# Designing a nanobody against a Sel1 repeat protein

The target is a Sel1 repeat family protein from Nitrospiraceae.

Target sequence: MPQDYVQARQWYEKAAIQGDESAQYNLGLLYANGWGVPQDYVQARQWFEKAAVQRDAKAQHSLGLLYAKGQGVSQDFVQAYMWYSLAIANGEKEGAIIRDALVKRMTPAQIAEAQKRAREWKPKTNAQRPTP

Starting nanobody, numbered sequentially rather than by an antibody scheme: QVQLQESGGGLVQAGGSLRLSCAASGSLFGLLYMDWDRQAPGKQRELVATILIYDVTKYADSVKGRFTISRDNAKNTVYLQMNSLKPEDTAVYYCNAAILIGGGRRRQYWGQGTQVTVSS

This is the structural model for those sequences.
């Protein structure tokens, strides 16, 4: 039997609710693309945020994309640059192409603020799976 | 997942214009950039133009000032406006998209190509 996106979503939901950051990222992707659910960038952002604060680099990059485009959140290039920088530091090095291109849309003060936020950013500790 | 379909190629006289279209089906979430490449008979494929998600564009020196890449996000379509065409622009033109897939890796998706022939 071919697997479908609805079944994949149900499995990701179970793990995502329990704090699994990979499942949270994948659930965000399903909402961002409308796979197995109606497309919903607000839901995508919320799930990407949960994974991003746990240092999931793919989710950090995806959250940066949402801020850069203003999808599911008001457009914010400072936040986008910060999240791209964190994702790059955590292994999404190909994202440097996009972050460096974003500079053409930003002032030096915005870039400095985004860099400061990336340096001062702390991952969420104990935001893992629920104990009960 | 992502499929790209080029259109708009054809035969045109030197000095003429063509507009190529690349329609994407599926979601382009995670898109890094889209390119137009071309390949003339017996030659290596070469990059012609790039557009990033912030509409930052780059061009091969051989086409600067004559070609313009643009995007219509509502239609998930990228265009290549080709003006002042020359016989050396004759090639199959390919659209491609680079999408970030995690783990520091990206995946390229390619269209089937569209023929552009510029006669003297």
């Amino acid at each position: 039997m071919p697997q479908d996106y609805v079944q994949a979503r149900q499995w990701y939901e179970k793990a995502a609710i329990q704090g699994d950051e990979s499942a949270q990222y994948n659930l965000g992707l399903l909402y961002a693309n409308g796979w197995g659910v109606p497309q919903d960038y607000v839901q995508a952002r919320q799930w990407f945020e949960k994974a991003a604060v746990q240092r999931d680099a793919k989710a950090q990059h995806s959250l940066g994309l949402l801020y850069a485009k203003g999808q599911g959140v008001s457009q914010d290039f400072v936040q986008a640059y910060m999240w791209y920088s964190l994702a790059i530091a955590n292994g999404e090095k190909e994202g440097a192409i996009i972050r460096d291109a974003l500079v053409k849309r930003m002032t030096p003060a915005q870039i400095a603020e985004a860099q400061k936020r990336a340096r001062e950013w702390k991952p969420k500790t104990n935001a893992q799976r629920p104990t009960p | 997942q992502v499929q790209l379909q080029e259109s708009g190629g054809g035969l045109v006289q030197a000095g003429g214009s063509l507009r190529l279209s690349c329609a994407a089906s599926g979601s382009l979430f995670g898109l890094l950039y889209m390119d137009w490449d071309r390949q003339a008979p017996g030659k290596q494929r070469e990059l012609v133009a790039t557009i990033l998600i912030y509409d930052v564009t780059k061009y091969a020196d051989s086409v600067k000032g004559r070609f313009t890449i643009s995007r219509d996000n509502a239609k998930n379509t990228v265009y290549l406006q080709m003006n002042s065409l020359k016989p050396e622009d004759t090639a199959v033109y390919y659209c491609n998209a680079a999408i970030l897939i995690g783990g520091g890796r990206r995946r390229q998706y390619w269209g089937q190509g569209t023929q552009v022939t510029v006669s003297s």

All structures and binding effects here are predicted by a model, not measured in experiments.

## 1. Asp55Trp

What does a large ring do in place of CDR2's Asp55, which grazes target Arg105? Predicted binding is reduced, and the mutant cannot be placed reliably. Losing a negative charge near the arginine may matter, as may the added bulk.

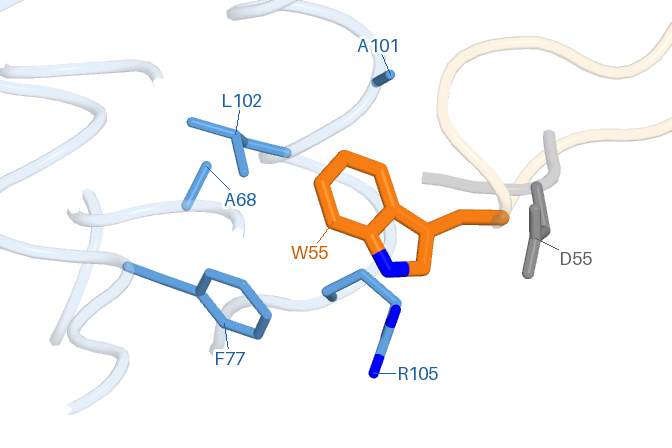
Asp55Trp near target Ala101, Leu102 and Arg105, with the old side chain gray, the new one orange and target residues blue. In every panel, a dashed line is a polar contact in that particular model; the discussion ignores those that don't recur across predictions.

## 2. Asp55Ser and Gly104Met

What about serine there, plus methionine at CDR3's Gly104, which brushes target Gly91 through Glu94? The pair is predicted to be deleterious, and its pose is uncertain. Either substitution could be responsible.

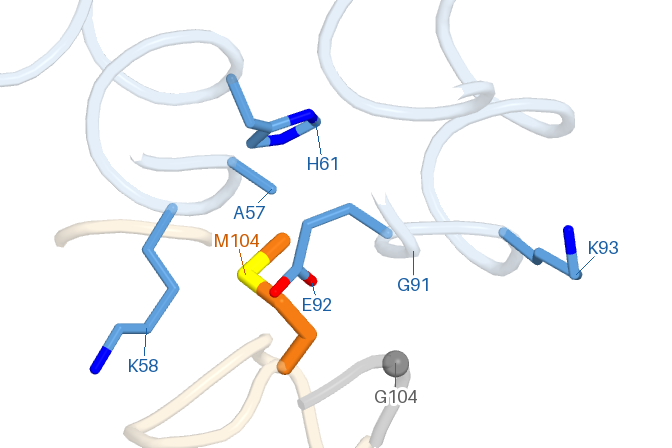
Gly104Met laid onto the parent's pose, near target Gly91, Glu92 and Lys93.

## 3. Arg106Gln

CDR3's Arg106 lies against target Glu94 and forms a salt bridge with it. Can neutral glutamine stand in? Predicted affinity decreases, and no dependable pose emerges. The charge pairing probably helps secure this loop.

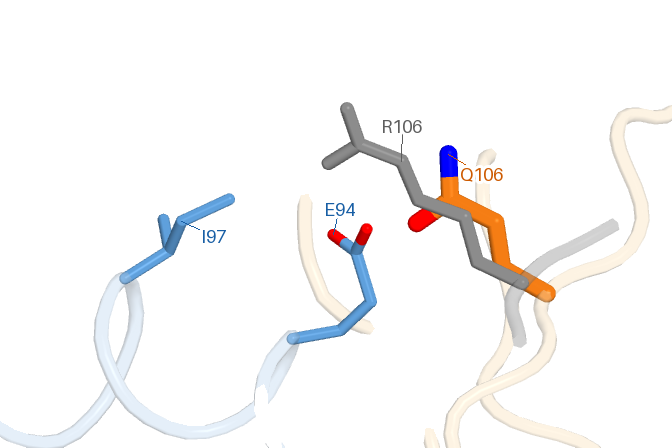
Arg106Gln beside target Glu94 and Ile97.

## 4. Ile53Leu

CDR2's Ile53 rests on target Ile98. What happens when its branch moves one carbon outward? Predicted binding is improved, so this mutant becomes the parent. Leucine keeps Ile98 and reaches target Lys69, although binder Tyr54 stops packing against target Tyr84. Leucine's shape may suit this helical surface better.

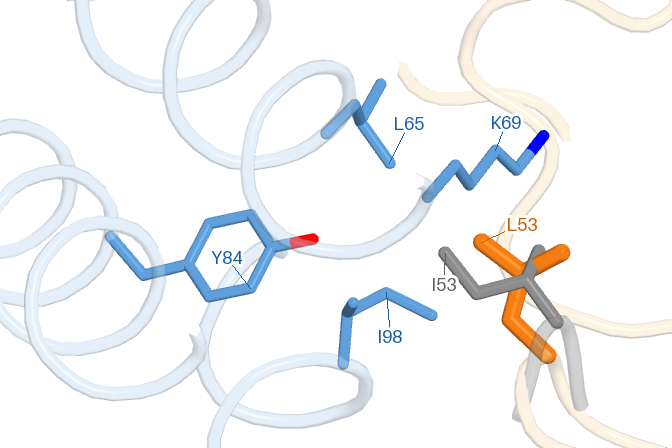
Ile53Leu among target Leu65, Lys69, Tyr84 and Ile98.

## 5. Leu32Asp and Tyr54Met

CDR1's Leu32 touches target Ile98. CDR2's Tyr54 contacts target Ala68, Ile98, Ala101, Leu102 and Arg105, and hydrogen-bonds to Tyr84. How do aspartate and methionine fare in their places? Predicted affinity decreases sharply, leaving no trustworthy pose. A charge against a hydrophobic patch and the loss of the ring are both plausible causes.

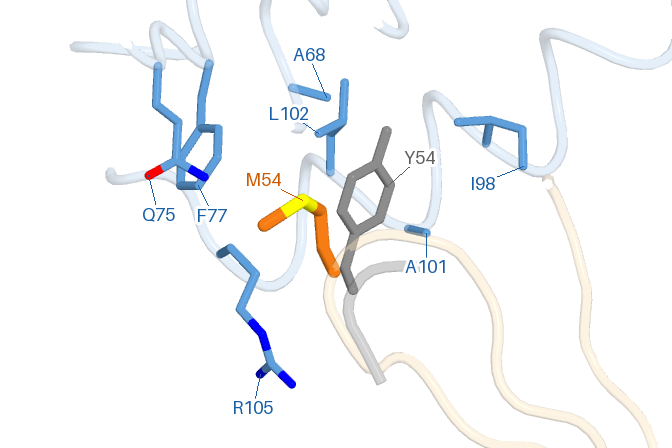
Tyr54Met near target Ala68, Ile98, Leu102 and Arg105.

## 6. Phe29Trp

CDR1's Phe29 sits among target Leu29, Ala32, Phe48, Ser62, Leu65 and Leu66. How does this pocket take a larger ring? The mutant is superior by the score and is carried forward. Tryptophan keeps all those neighbours and adds a hydrogen bond to Ser62, while binder Ser27 loses its packing on target Asn33. A fuller pocket or the new bond could explain the gain.

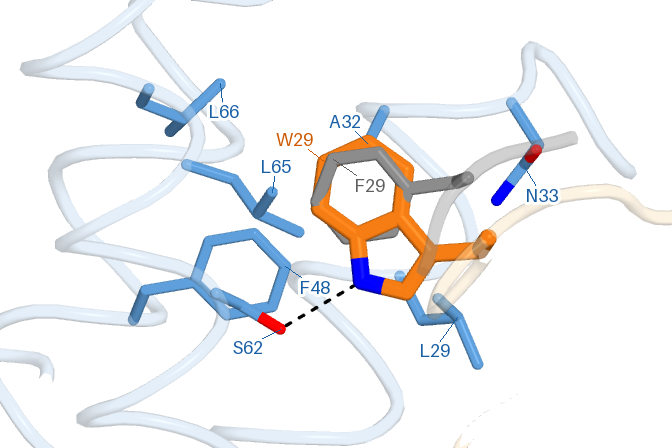
Phe29Trp among target Leu29, Ala32, Phe48, Ser62, Leu65 and Leu66.

## 7. Tyr54Val

Binder Tyr54 spans target Ala68, Ile98, Ala101, Leu102 and Arg105, with hydrogen bonds to Tyr84 and, through backbone, Arg105. Will a compact hydrophobe serve? Predicted binding is reduced. Valine keeps only the Leu102 contact and the backbone bond, and binder Leu53 picks up target Leu65. Valine seems too short to cover the site.

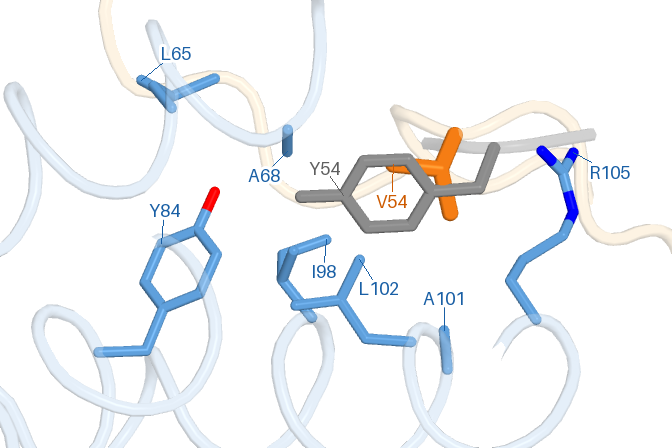
Tyr54Val facing target Ala68, Tyr84, Leu102 and Arg105.

## 8. Gly104Asp

In this parent, binder Gly104 shares a backbone hydrogen bond with target Gly91. What follows from giving it an acidic side chain? The substitution is predicted to be strongly deleterious. That bond disappears, as do those from binder Gly103 to target Glu92 and binder Trp29 to target Ser62, and new contacts elsewhere do not compensate. Aspartate may be repelled by target Glu92 and Glu94, or the loop may need glycine's flexibility.

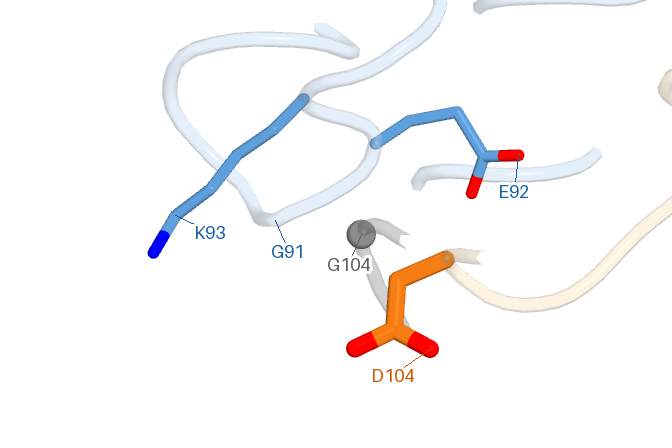
Gly104Asp beside target Gly91, Glu92 and Lys93.

## 9. Leu53Gln and Gly102Asn

Binder Leu53 leans on target Ile98, while CDR3's Gly102 skims target Lys58 and Glu92. What do two amides bring? Predicted affinity falls steeply, and the model finds no convincing arrangement. Glutamine may be too polar for Ile98, but asparagine could also be disturbing the loop.

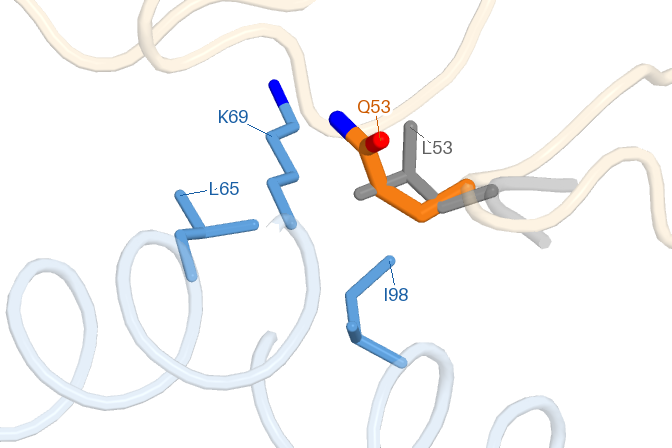
Leu53Gln near target Leu65, Lys69 and Ile98.

## 10. Leu53Ile

With Trp29 in the binder, does it matter which isomer at position 53 meets target Ile98? The return to isoleucine is inferior by the score. It still touches Ile98, but binder Tyr54 loses its packing against target Arg105. Leucine is again favored, perhaps because it helps seat its neighbour.

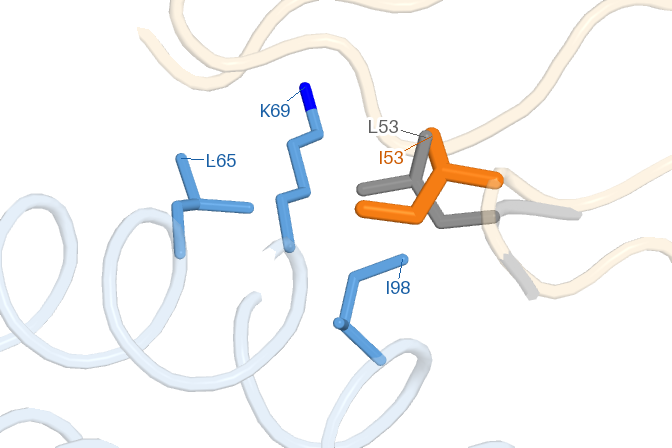
Leu53Ile near target Leu65, Lys69 and Ile98.

## 11. Leu32Met and Leu100His

Binder Leu32 covers target Ile97 and Ile98, and CDR3's Leu100 meets target His61, Glu92 and Glu94. How do methionine and histidine compare? Predicted binding is reduced. Met32 adds Glu94, while His100 keeps His61 and trades the glutamate packing for a hydrogen bond to Glu92. Binder Trp29 swaps its bond to target Ser62 for one to Gln71, and binder Gly104 releases target Gly91. These shifts suggest a poorer fit, though neither substitution is isolated.

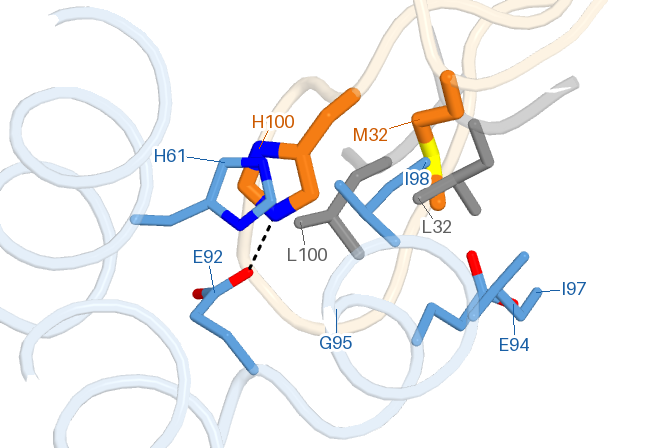
Leu100His and Leu32Met near target His61, Glu92, Glu94, Ile97 and Ile98.

## 12. Tyr54Lys

Could lysine's long chain take over binder Tyr54's contacts, from target Ala68 and Tyr84 across to Arg105? Predicted affinity decreases greatly, and the pose is unresolved. A positive charge probably sits badly in a largely hydrophobic site bordered by arginine.

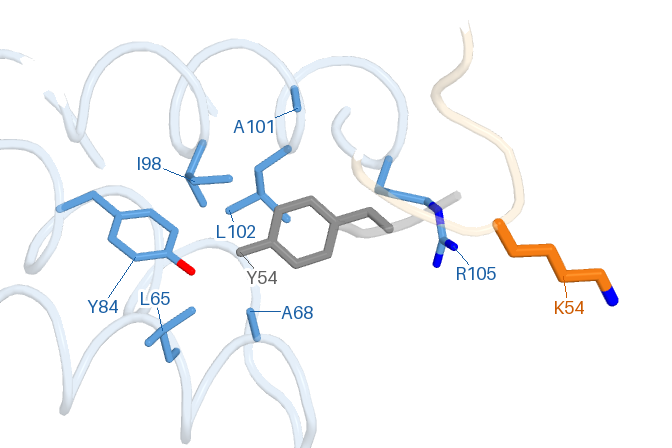
Tyr54Lys laid onto the parent's pose, near target Tyr84, Leu102 and Arg105.

## 13. Tyr54Asn

Binder Tyr54 both packs against target Ile98 and Leu102 and hydrogen-bonds to Tyr84. What about asparagine, an uncharged hydrogen bonder? It is predicted to be highly deleterious, again without a reliable pose. Since valine costs less than lysine or asparagine, hydrophobic coverage appears central here.

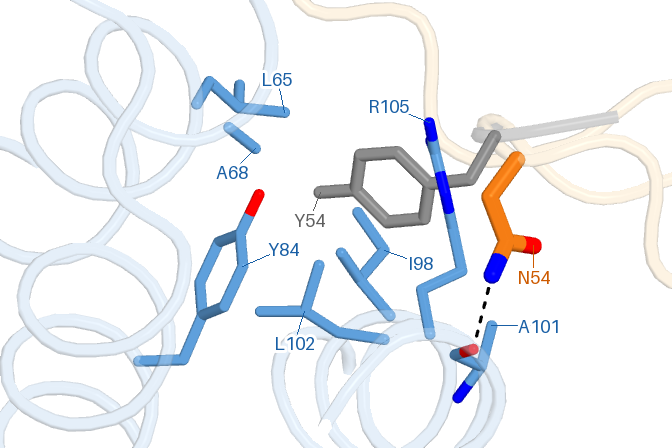
Tyr54Asn near target Tyr84, Ile98, Leu102 and Arg105.

## 14. Gly102Arg and Arg106Asp

Binder Gly102 lies lightly by target Lys58 and Glu92, and binder Arg106 pairs with target Glu94. What if the arginine moves to 102 and an acid takes 106? Predicted binding is greatly reduced. The pose shifts, Arg102 lands on target Leu29, and binder Trp29 loses its bond to target Ser62. Asp106 sits close to Glu94, so repulsion likely contributes, although Arg102 may share the blame.

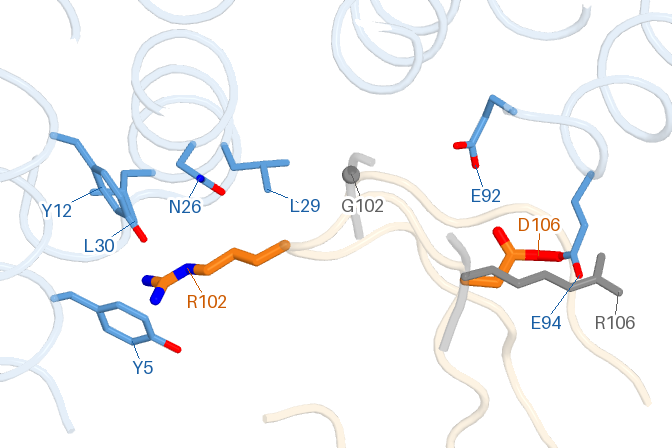
Gly102Arg and Arg106Asp, with the parent laid onto the mutant's pose, near target Leu29, Glu92 and Glu94.

## 15. Gly30Met and Tyr33Phe

In CDR1, Gly30 has no steady target contact and Tyr33 touches target Ile97. What comes of adding a side chain to one and removing the other's hydroxyl? Predicted affinity increases, making this the new parent. Met30 reaches target Lys58 and His61, Phe33 keeps Ile97, and binder Ser27 leaves target Trp35. Methionine's added packing is a plausible reason, but neither substitution is tested alone.

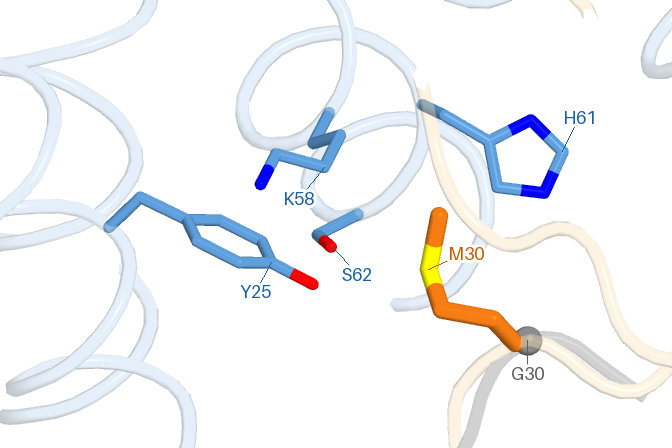
Gly30Met near target Tyr25, Lys58, His61 and Ser62.

## 16. Leu31Phe

CDR1's Leu31 makes only glancing contact with target Ile98. What does an aromatic ring do here? The mutant is far inferior by the score. Phenylalanine is just as marginal a contact, while binder Leu100 and Gly104 lose interactions with target Glu92. Its own contacts do not explain the drop; the ring may displace CDR3.

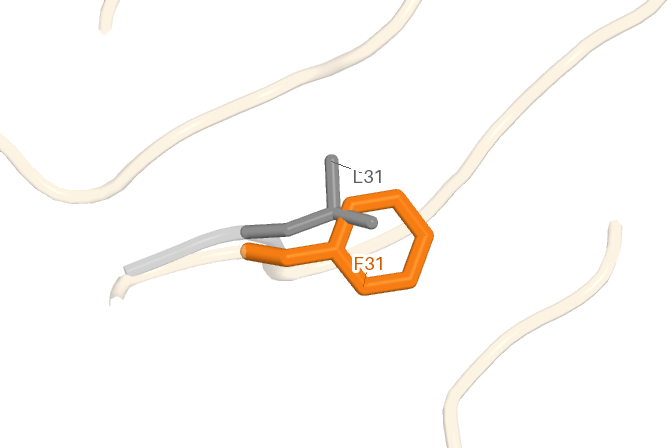
Leu31Phe, with no target residue close enough to be drawn.

## 17. Trp29Phe

Binder Trp29 fills the pocket around target Phe48 and hydrogen-bonds to Ser62. How does phenylalanine compare in this parent? Predicted binding is essentially unchanged, and the parent stays. The pocket contacts persist without the bond, while binder Met30 loses target Lys58 and binder Leu32 loses target Glu94. Tryptophan's earlier advantage seems to depend on the surrounding sequence.

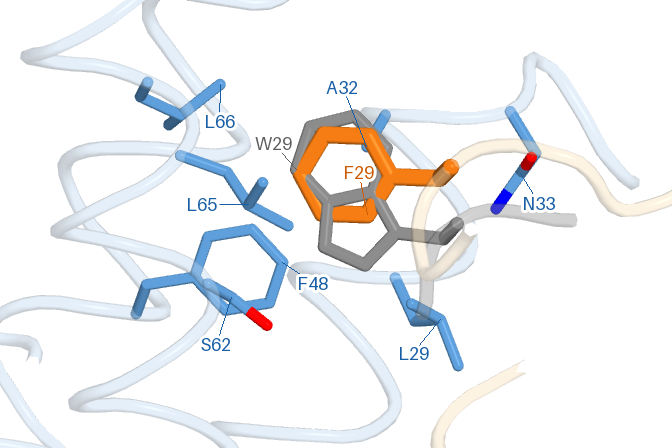
Trp29Phe among target Leu29, Ala32, Phe48, Ser62, Leu65 and Leu66.

## The best design and what the target wants

The best design is mutant 15, which carries Phe29Trp, Gly30Met, Tyr33Phe and Ile53Leu. Its predicted binding is much improved over the start, and its interface is modelled with confidence.

Final sequence: QVQLQESGGGLVQAGGSLRLSCAASGSLWMLLFMDWDRQAPGKQRELVATILLYDVTKYADSVKGRFTISRDNAKNTVYLQMNSLKPEDTAVYYCNAAILIGGGRRRQYWGQGTQVTVSS

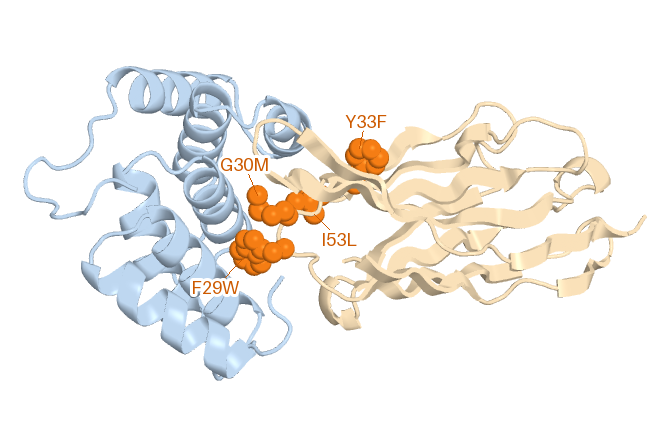
The final complex, with the target pale blue, the binder pale orange and side chains that differ from the start as orange spheres.

The predictions favor two aromatic anchors on the binder: tryptophan or phenylalanine at 29, in the pocket around target Phe48, and tyrosine at 54, between target Tyr84 and Leu102. Around them they favor hydrophobic side chains, with Leu32, Phe33 and Leu53 over target Ile97 and Ile98, and Met30 and Leu100 against target His61. Of these, only Leu53 is supported by single substitutions.

At the edges, they favor charges that complement the target. Binder Arg106 pairs with target Glu94, and binder Asp55 forms a salt bridge with target Arg105 in the final model. The glycines of CDR3 appear to let its backbone bond to target Gly91 and Glu92.

The predictions argue against small or polar replacements for binder Tyr54, acids near the target's Glu92 and Glu94, removing binder Arg106's charge, and bulky rings at binder positions 31 and 55.